# Shaping a nanobody against a DUF4920 domain-containing protein

A lysine stands out on a short helix of the target, a DUF4920 domain-containing protein from Verrucomicrobiota. Its long, charged side chain lies beside a nonpolar leucine and alanine, with small, mostly polar residues in the nearby loops.

Target sequence: MRITLLLPLCLFLVTGCHHAPRNVLGKPPRGPQYSILSIKAGTTPPQVCLRGVMIEKCPVAGCWFRLRDSTGVIKVDTKAAGFVVVNVPVQQTLTVAGKVALDGDDVVIQASGIRY

Starting nanobody sequence: QVQLVETGGGLVQPGGSLRLSCTASGFPVNTRNMTWYRQAPGKQRELVAVIEARGGSTNYTDSVRGRFTISRDNTKNMVYLQMNSLKPEDTAVYYCNVPFNKSWGQGTQVTVSS

Every structure and binding outcome here was computed from a predicted interface, and none was measured. Numbering is sequential along each chain and follows no antibody scheme. Each design was made from the incumbent, the best design up to that point.

## Design 1: T35K and N59G

The binder's Thr35, in CDR1, rested on target Ala41, and its Asn59, in CDR2, lay against target Gly72. Compared with the starting nanobody, T35K and N59G were predicted to make a poorer binder. No reliable pose emerged. Lysine may have been too long for the space beside the helix, or glycine may have loosened CDR2.

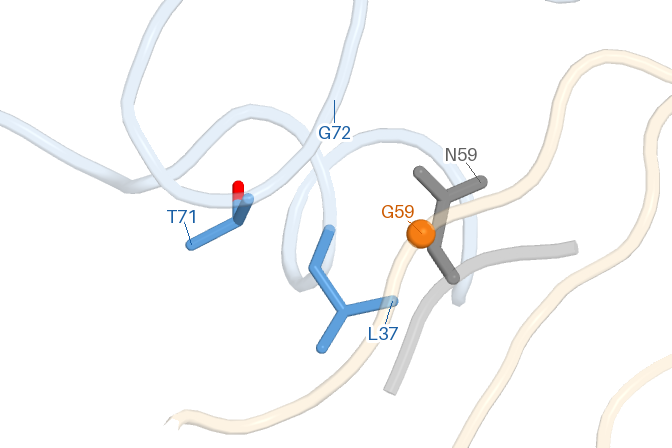
N59G, with the old side chain gray, the new residue orange, and target Leu37, Thr71 and Gly72 blue. The close-ups each come from a single predicted structure, whose polar contacts are dashed; the text goes by what most predictions agree on, which may be fewer bonds.

## Design 2: T31S and T35Y

In CDR1, Thr31 grazed target Asp105, while Thr35 met target Ala41. Carrying T31S and T35Y, the binder formed a weaker predicted interaction than the incumbent did. Its placement was uncertain, so crowding by the tyrosine ring remained only a possibility.

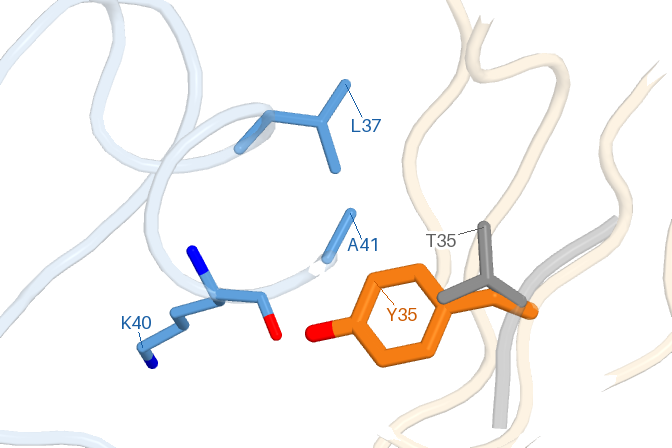
T35Y beside target Leu37, Lys40 and Ala41.

## Design 3: T31G, T35A, V50T and P99L

The same two threonines changed along with CDR2's Val50, which touched target Leu37, and CDR3's Pro99, which touched target Ala41. Computed binding after these four mutations was weaker. The complex had no dependable pose, and with three helix contacts altered at once, no single mutation could be blamed.

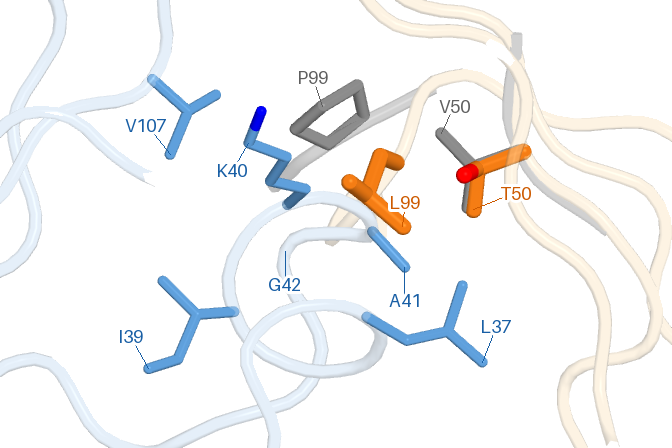
P99L and V50T laid onto the earlier pose, near target Leu37, Ala41 and Gly42.

## Design 4: E52T and A53R

In CDR2, Glu52 formed a salt bridge with target Lys40, and Ala53 sat against target Asp105. The E52T and A53R form was predicted to grip the target far more tightly, and it became the incumbent.

Thr52 only brushed Lys40, and Arg53 had no steady partner. The binder shifted, losing the packing of its Thr35 and Tyr37, and its Asn33 switched a hydrogen bond from the backbone of target Lys40 to that of Ala41. Binder Asn59 now bonded to Lys40, and framework Thr61 to the target's Ser70 backbone. Giving up a salt bridge may have allowed a better overall fit.

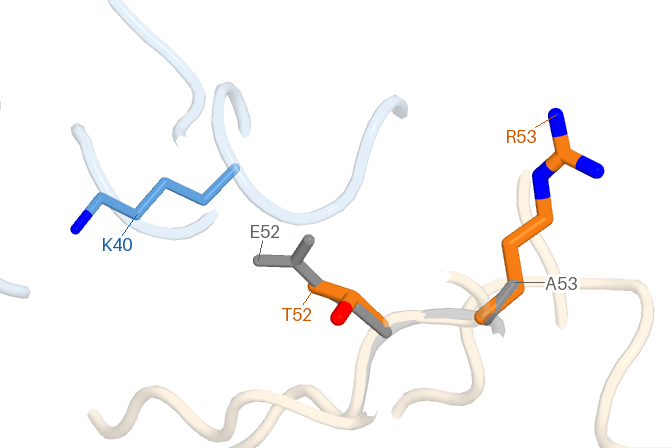
E52T and A53R near target Lys40, with the old binder laid onto the new pose.

## Design 5: P99A and F100Y

Pro99 and Phe100 of CDR3 both leaned on target Gly42 and Thr43. In the P99A and F100Y variant, the modelled interaction was greatly weakened.

Ala99 reached only Gly42, and Tyr100 hydrogen-bonded to that residue's backbone. The pose moved, and the binder's Asn33 and Thr61 lost their bonds to the target backbone. The new bond apparently did not repay those losses.

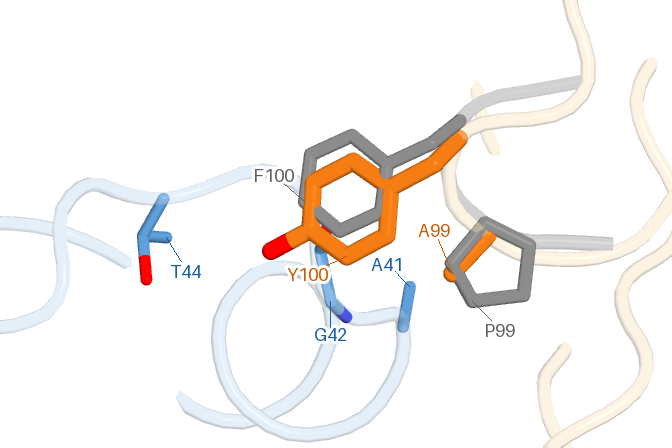
F100Y and P99A near target Ala41, Gly42 and Thr44, with the old binder laid onto the new pose.

## Design 6: N33G and V50P

CDR1's Asn33 touched target Ala41 and bonded to its backbone, while Val50 covered target Leu37 and Ala41. In two words, the prediction for N33G with V50P was much worse. No pose could be trusted. Glycine cannot replace a side-chain hydrogen bond, and proline may have distorted the strand leading into CDR2.

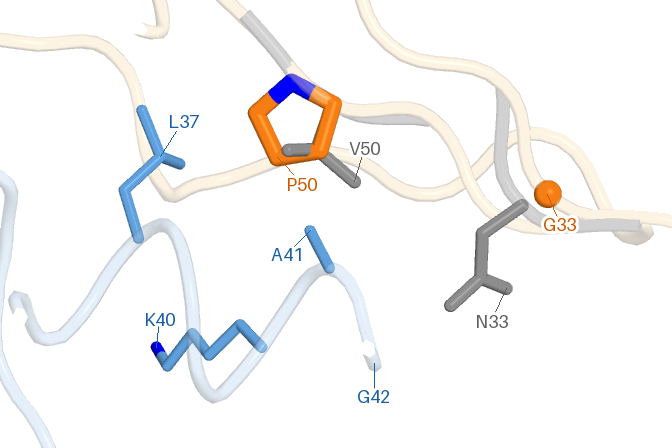
N33G and V50P laid onto the earlier pose, near target Leu37, Lys40 and Ala41.

## Design 7: V50A and P99R

The binder's Val50 spanned target Leu37 and Ala41, and its Pro99 met target Gly42 and Thr43. Against the incumbent, V50A and P99R were predicted to leave a far poorer binder.

Ala50 kept only Ala41, and Arg99 only Gly42. In a shifted pose, the binder gained hydrogen bonds from Thr52 and Arg53 but lost those from Asn33, Asn59 and Thr61. Reduced nonpolar contact may have let it slide.

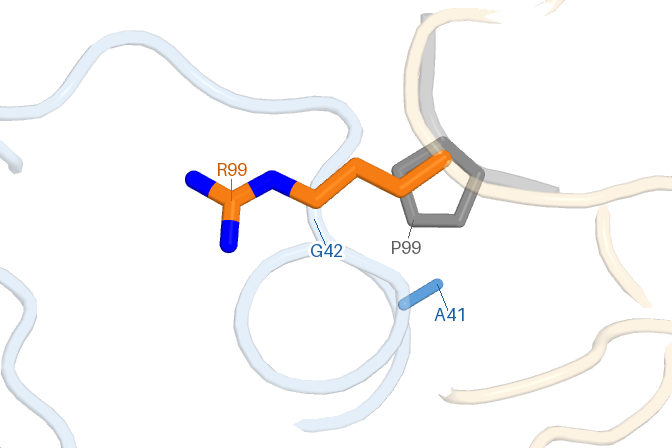
P99R near target Ala41 and Gly42, with the old binder laid onto the new pose.

## Design 8: N30S, R54G, N59S and F100K

Asn30 in CDR1 and Arg54 in CDR2 had no stable contacts. Binder Asn59 bonded to target Lys40, and Phe100 lay on target Gly42 and Thr43. Carrying all four mutations, the binder formed a stronger predicted interaction and became the incumbent.

Ser59 kept the Lys40 bond and added contact with target Leu37. Gly54 grazed target Asp105, while Ser30 and Lys100 found no steady partner. Binder Thr35 and Leu47 settled onto target Ala41, Asn33 bonded to the Lys40 backbone again, and Thr61 lost its contacts. Closer seating on the helix may explain the gain, though no mutation was isolated.

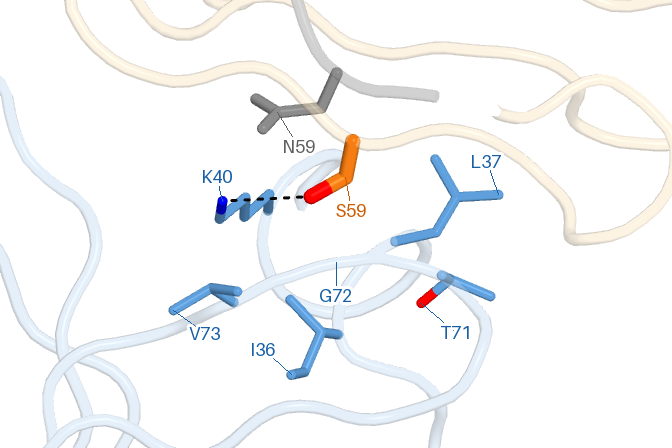
N59S among target Leu37, Lys40, Thr71 and Gly72.

## Design 9: T35S, R53F, S59K and P99I

The incumbent's Arg53 now formed a salt bridge with target Asp105. Its Thr35 touched target Ala41, Ser59 engaged target Leu37 and Lys40, and Pro99 skimmed target Ala41 and Gly42. Predicted binding after these mutations was much weaker, with no reliable pose. Phenylalanine cannot form a salt bridge, and Lys59 may have repelled the target's Lys40.

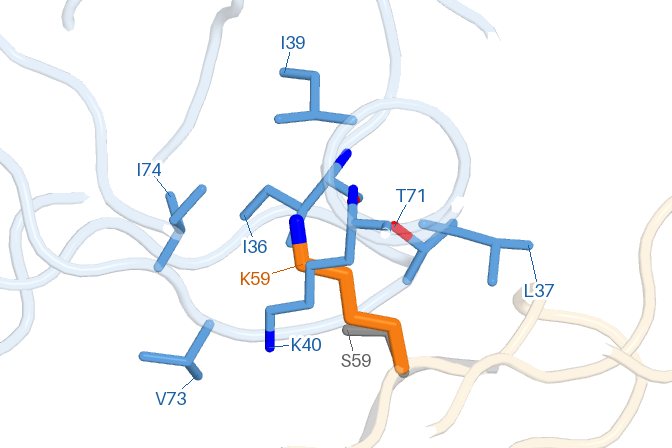
S59K laid onto the earlier pose, near target Leu37, Lys40 and Thr71.

## Design 10: R53P and G56S

In CDR2, Arg53 paired with target Asp105, while Gly56 made no lasting contact. The R53P and G56S form was expected to grip far less tightly. Pro53 still touched Asp105 but offered no charge, and Ser56 gained no steady contact. The lost salt bridge was a likely cause, although either mutation could also have restricted the loop.

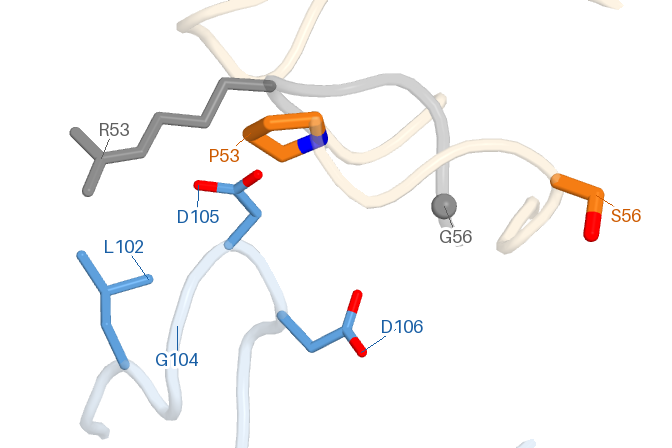
R53P and G56S near target Gly104, Asp105 and Asp106.

## Design 11: R53A and S59N

These mutations restored two starting residues, replacing the arginine at target Asp105 and the serine at target Leu37 and Lys40. In this variant, the computed interaction was sharply weakened.

Ala53 had no steady contact, and Asn59 touched Leu37 without bonding to Lys40. Binder Thr35 and Leu47 also left target Ala41. Losing both polar links probably loosened the hold on the helix.

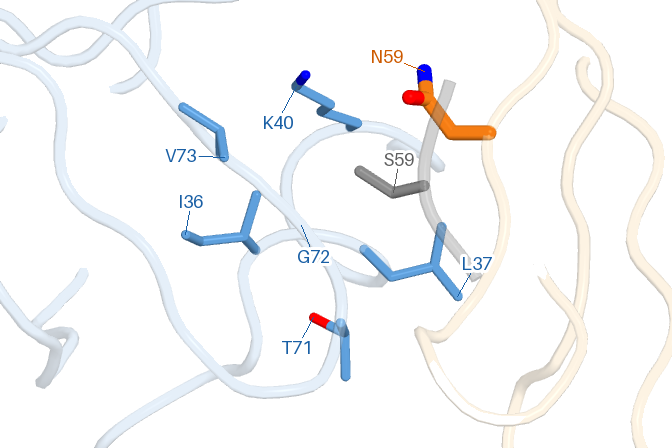
S59N beside target Leu37, Lys40 and Gly72.

## Design 12: V50S and R53K

Binder Val50 nestled against target Leu37, Lys40 and Ala41, and Arg53 held target Asp105. Put briefly, the prediction for V50S with R53K was far worse.

Ser50 retained only Ala41, and Lys53 found no steady partner despite keeping the charge. New bonds to the target's Ala41 and Ser70 backbones came with the loss of binder Ser57's bond to Lys40. Serine probably suited the nonpolar patch poorly, and lysine may have lacked arginine's reach and bonding geometry.

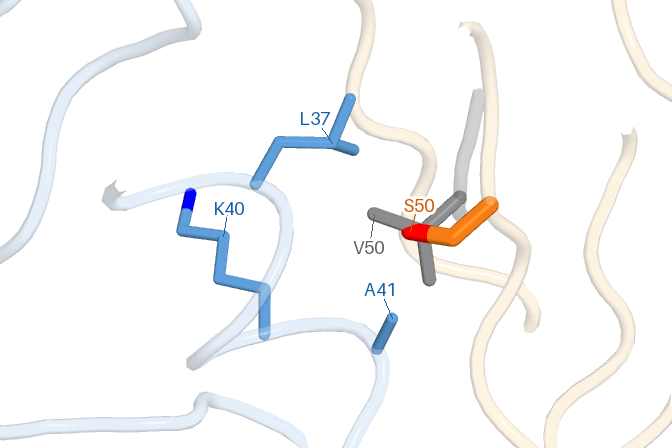
V50S facing target Leu37, Lys40 and Ala41.

## Design 13: S57G and S59H

Both CDR2 serines hydrogen-bonded to target Lys40, and Ser59 also touched target Leu37. S57G and S59H were predicted to make a better binder, which became the incumbent.

Gly57 made no stable contact, while His59 lay against Lys40. As the pose shifted, binder Thr35 and Leu47 left target Ala41, and Asn33 moved its bond back to the Ala41 backbone. Binder Thr61 regained target Ser70 and Thr71. The histidine ring may have supported this arrangement by resting along the lysine, though the glycine could also have contributed.

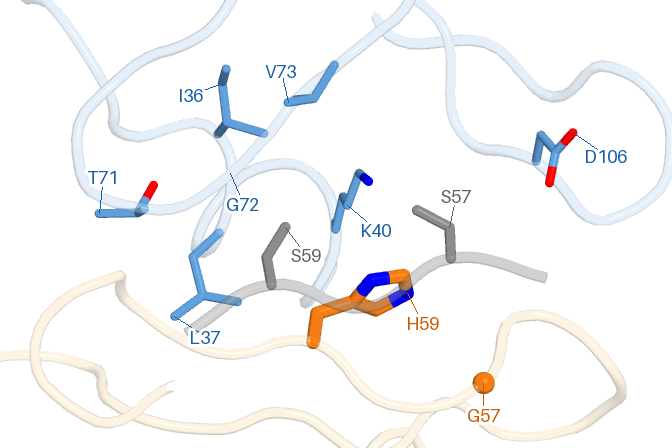
S59H and S57G near target Leu37, Lys40, Thr71 and Asp106.

## Design 14: H59N and N101G

Binder His59 rested on target Lys40, and CDR3's Asn101 had no steady target contact. Carrying H59N and N101G, the binder formed a far weaker predicted interaction. It could not be placed with confidence. Earlier incumbents had tolerated Asn59, so the changed surroundings or a more flexible CDR3 may have mattered.

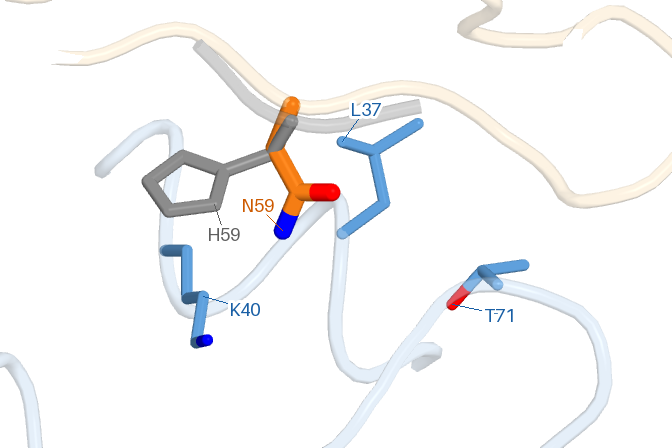
H59N near target Leu37, Lys40 and Thr71.

## Design 15: T35L and H59E

The binder's Thr35 lightly touched target Ala41, and its His59 lay on target Lys40. Modelled binding after T35L and H59E was weaker.

Glu59 formed a salt bridge with Lys40, while Leu35 only grazed target Ala41 and Thr43. Binder Lys100 gained a bond to the target's Thr44 backbone, but Thr61 lost its bond to target Ser70. The new charge pair may not have covered that loss and the cost of shedding water.

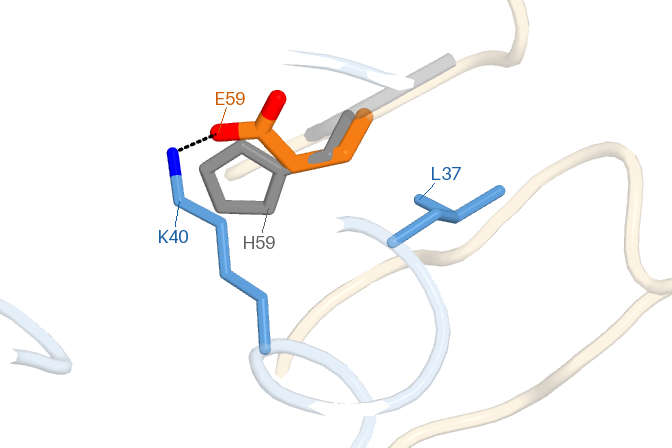
H59E beside target Leu37 and Lys40.

## Design 16: N33Q and P99I

Binder Asn33 bonded to the target's Ala41 backbone, and Pro99 sat on target Gly42 and Thr43. The N33Q and P99I form was predicted to grip much less tightly, and its pose was unresolved. Glutamine's extra carbon may have misplaced the amide, while isoleucine lacked proline's constraint on the loop.

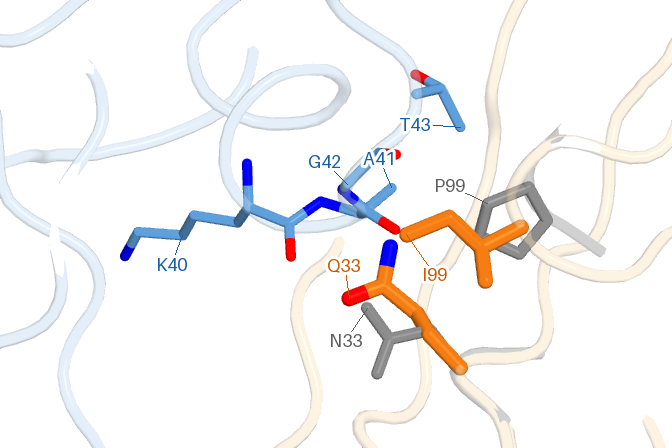
N33Q and P99I laid onto the earlier pose, near target Ala41, Gly42 and Thr43.

## The best design

Design 13 was the best overall and was predicted to bind far better than the start. It carried N30S, E52T, A53R, R54G, S57G, N59H and F100K.

Final sequence: QVQLVETGGGLVQPGGSLRLSCTASGFPVSTRNMTWYRQAPGKQRELVAVITRGGGGTHYTDSVRGRFTISRDNTKNMVYLQMNSLKPEDTAVYYCNVPKNKSWGQGTQVTVSS

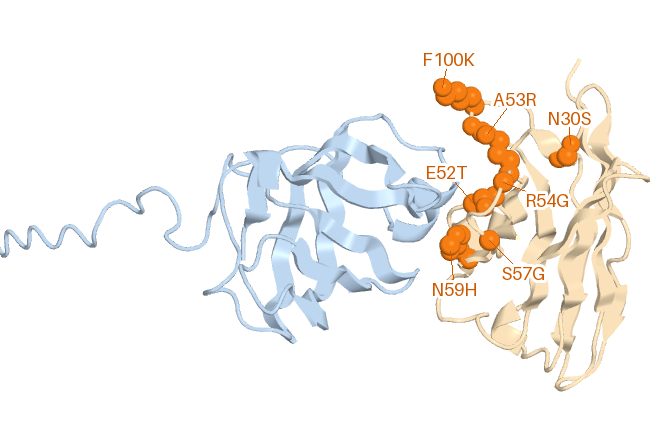
The final complex, with the target pale blue, the binder pale orange and side chains that differ from the start as orange spheres.

## What this target wants

The predictions favored compact side chains around the target's helix: Asn33 bonding to the Ala41 backbone, nonpolar Leu47 and Val50 covering target Leu37, Ser38 and Ala41, and Pro99 against target Gly42 and Thr43. Opposite target Lys40, the favored designs carried serine and then histidine at position 59, with no need for a salt bridge. Framework residues Thr61, Asp62 and Arg65 added hydrogen bonds to the backbone of target Ser70 and Thr71. Arginine was also favored at binder position 53, although its bridge to target Asp105 was not part of the final interface.

The predictions disfavored every design that replaced binder Asn33, Thr35, Val50, Arg53 or Pro99, or put a charge at position 59. Because mutations always came in groups, these are cautions against such changes, with no single one proven responsible. Above all, the predictions warned against gaining one attractive bond at the expense of the wider fit.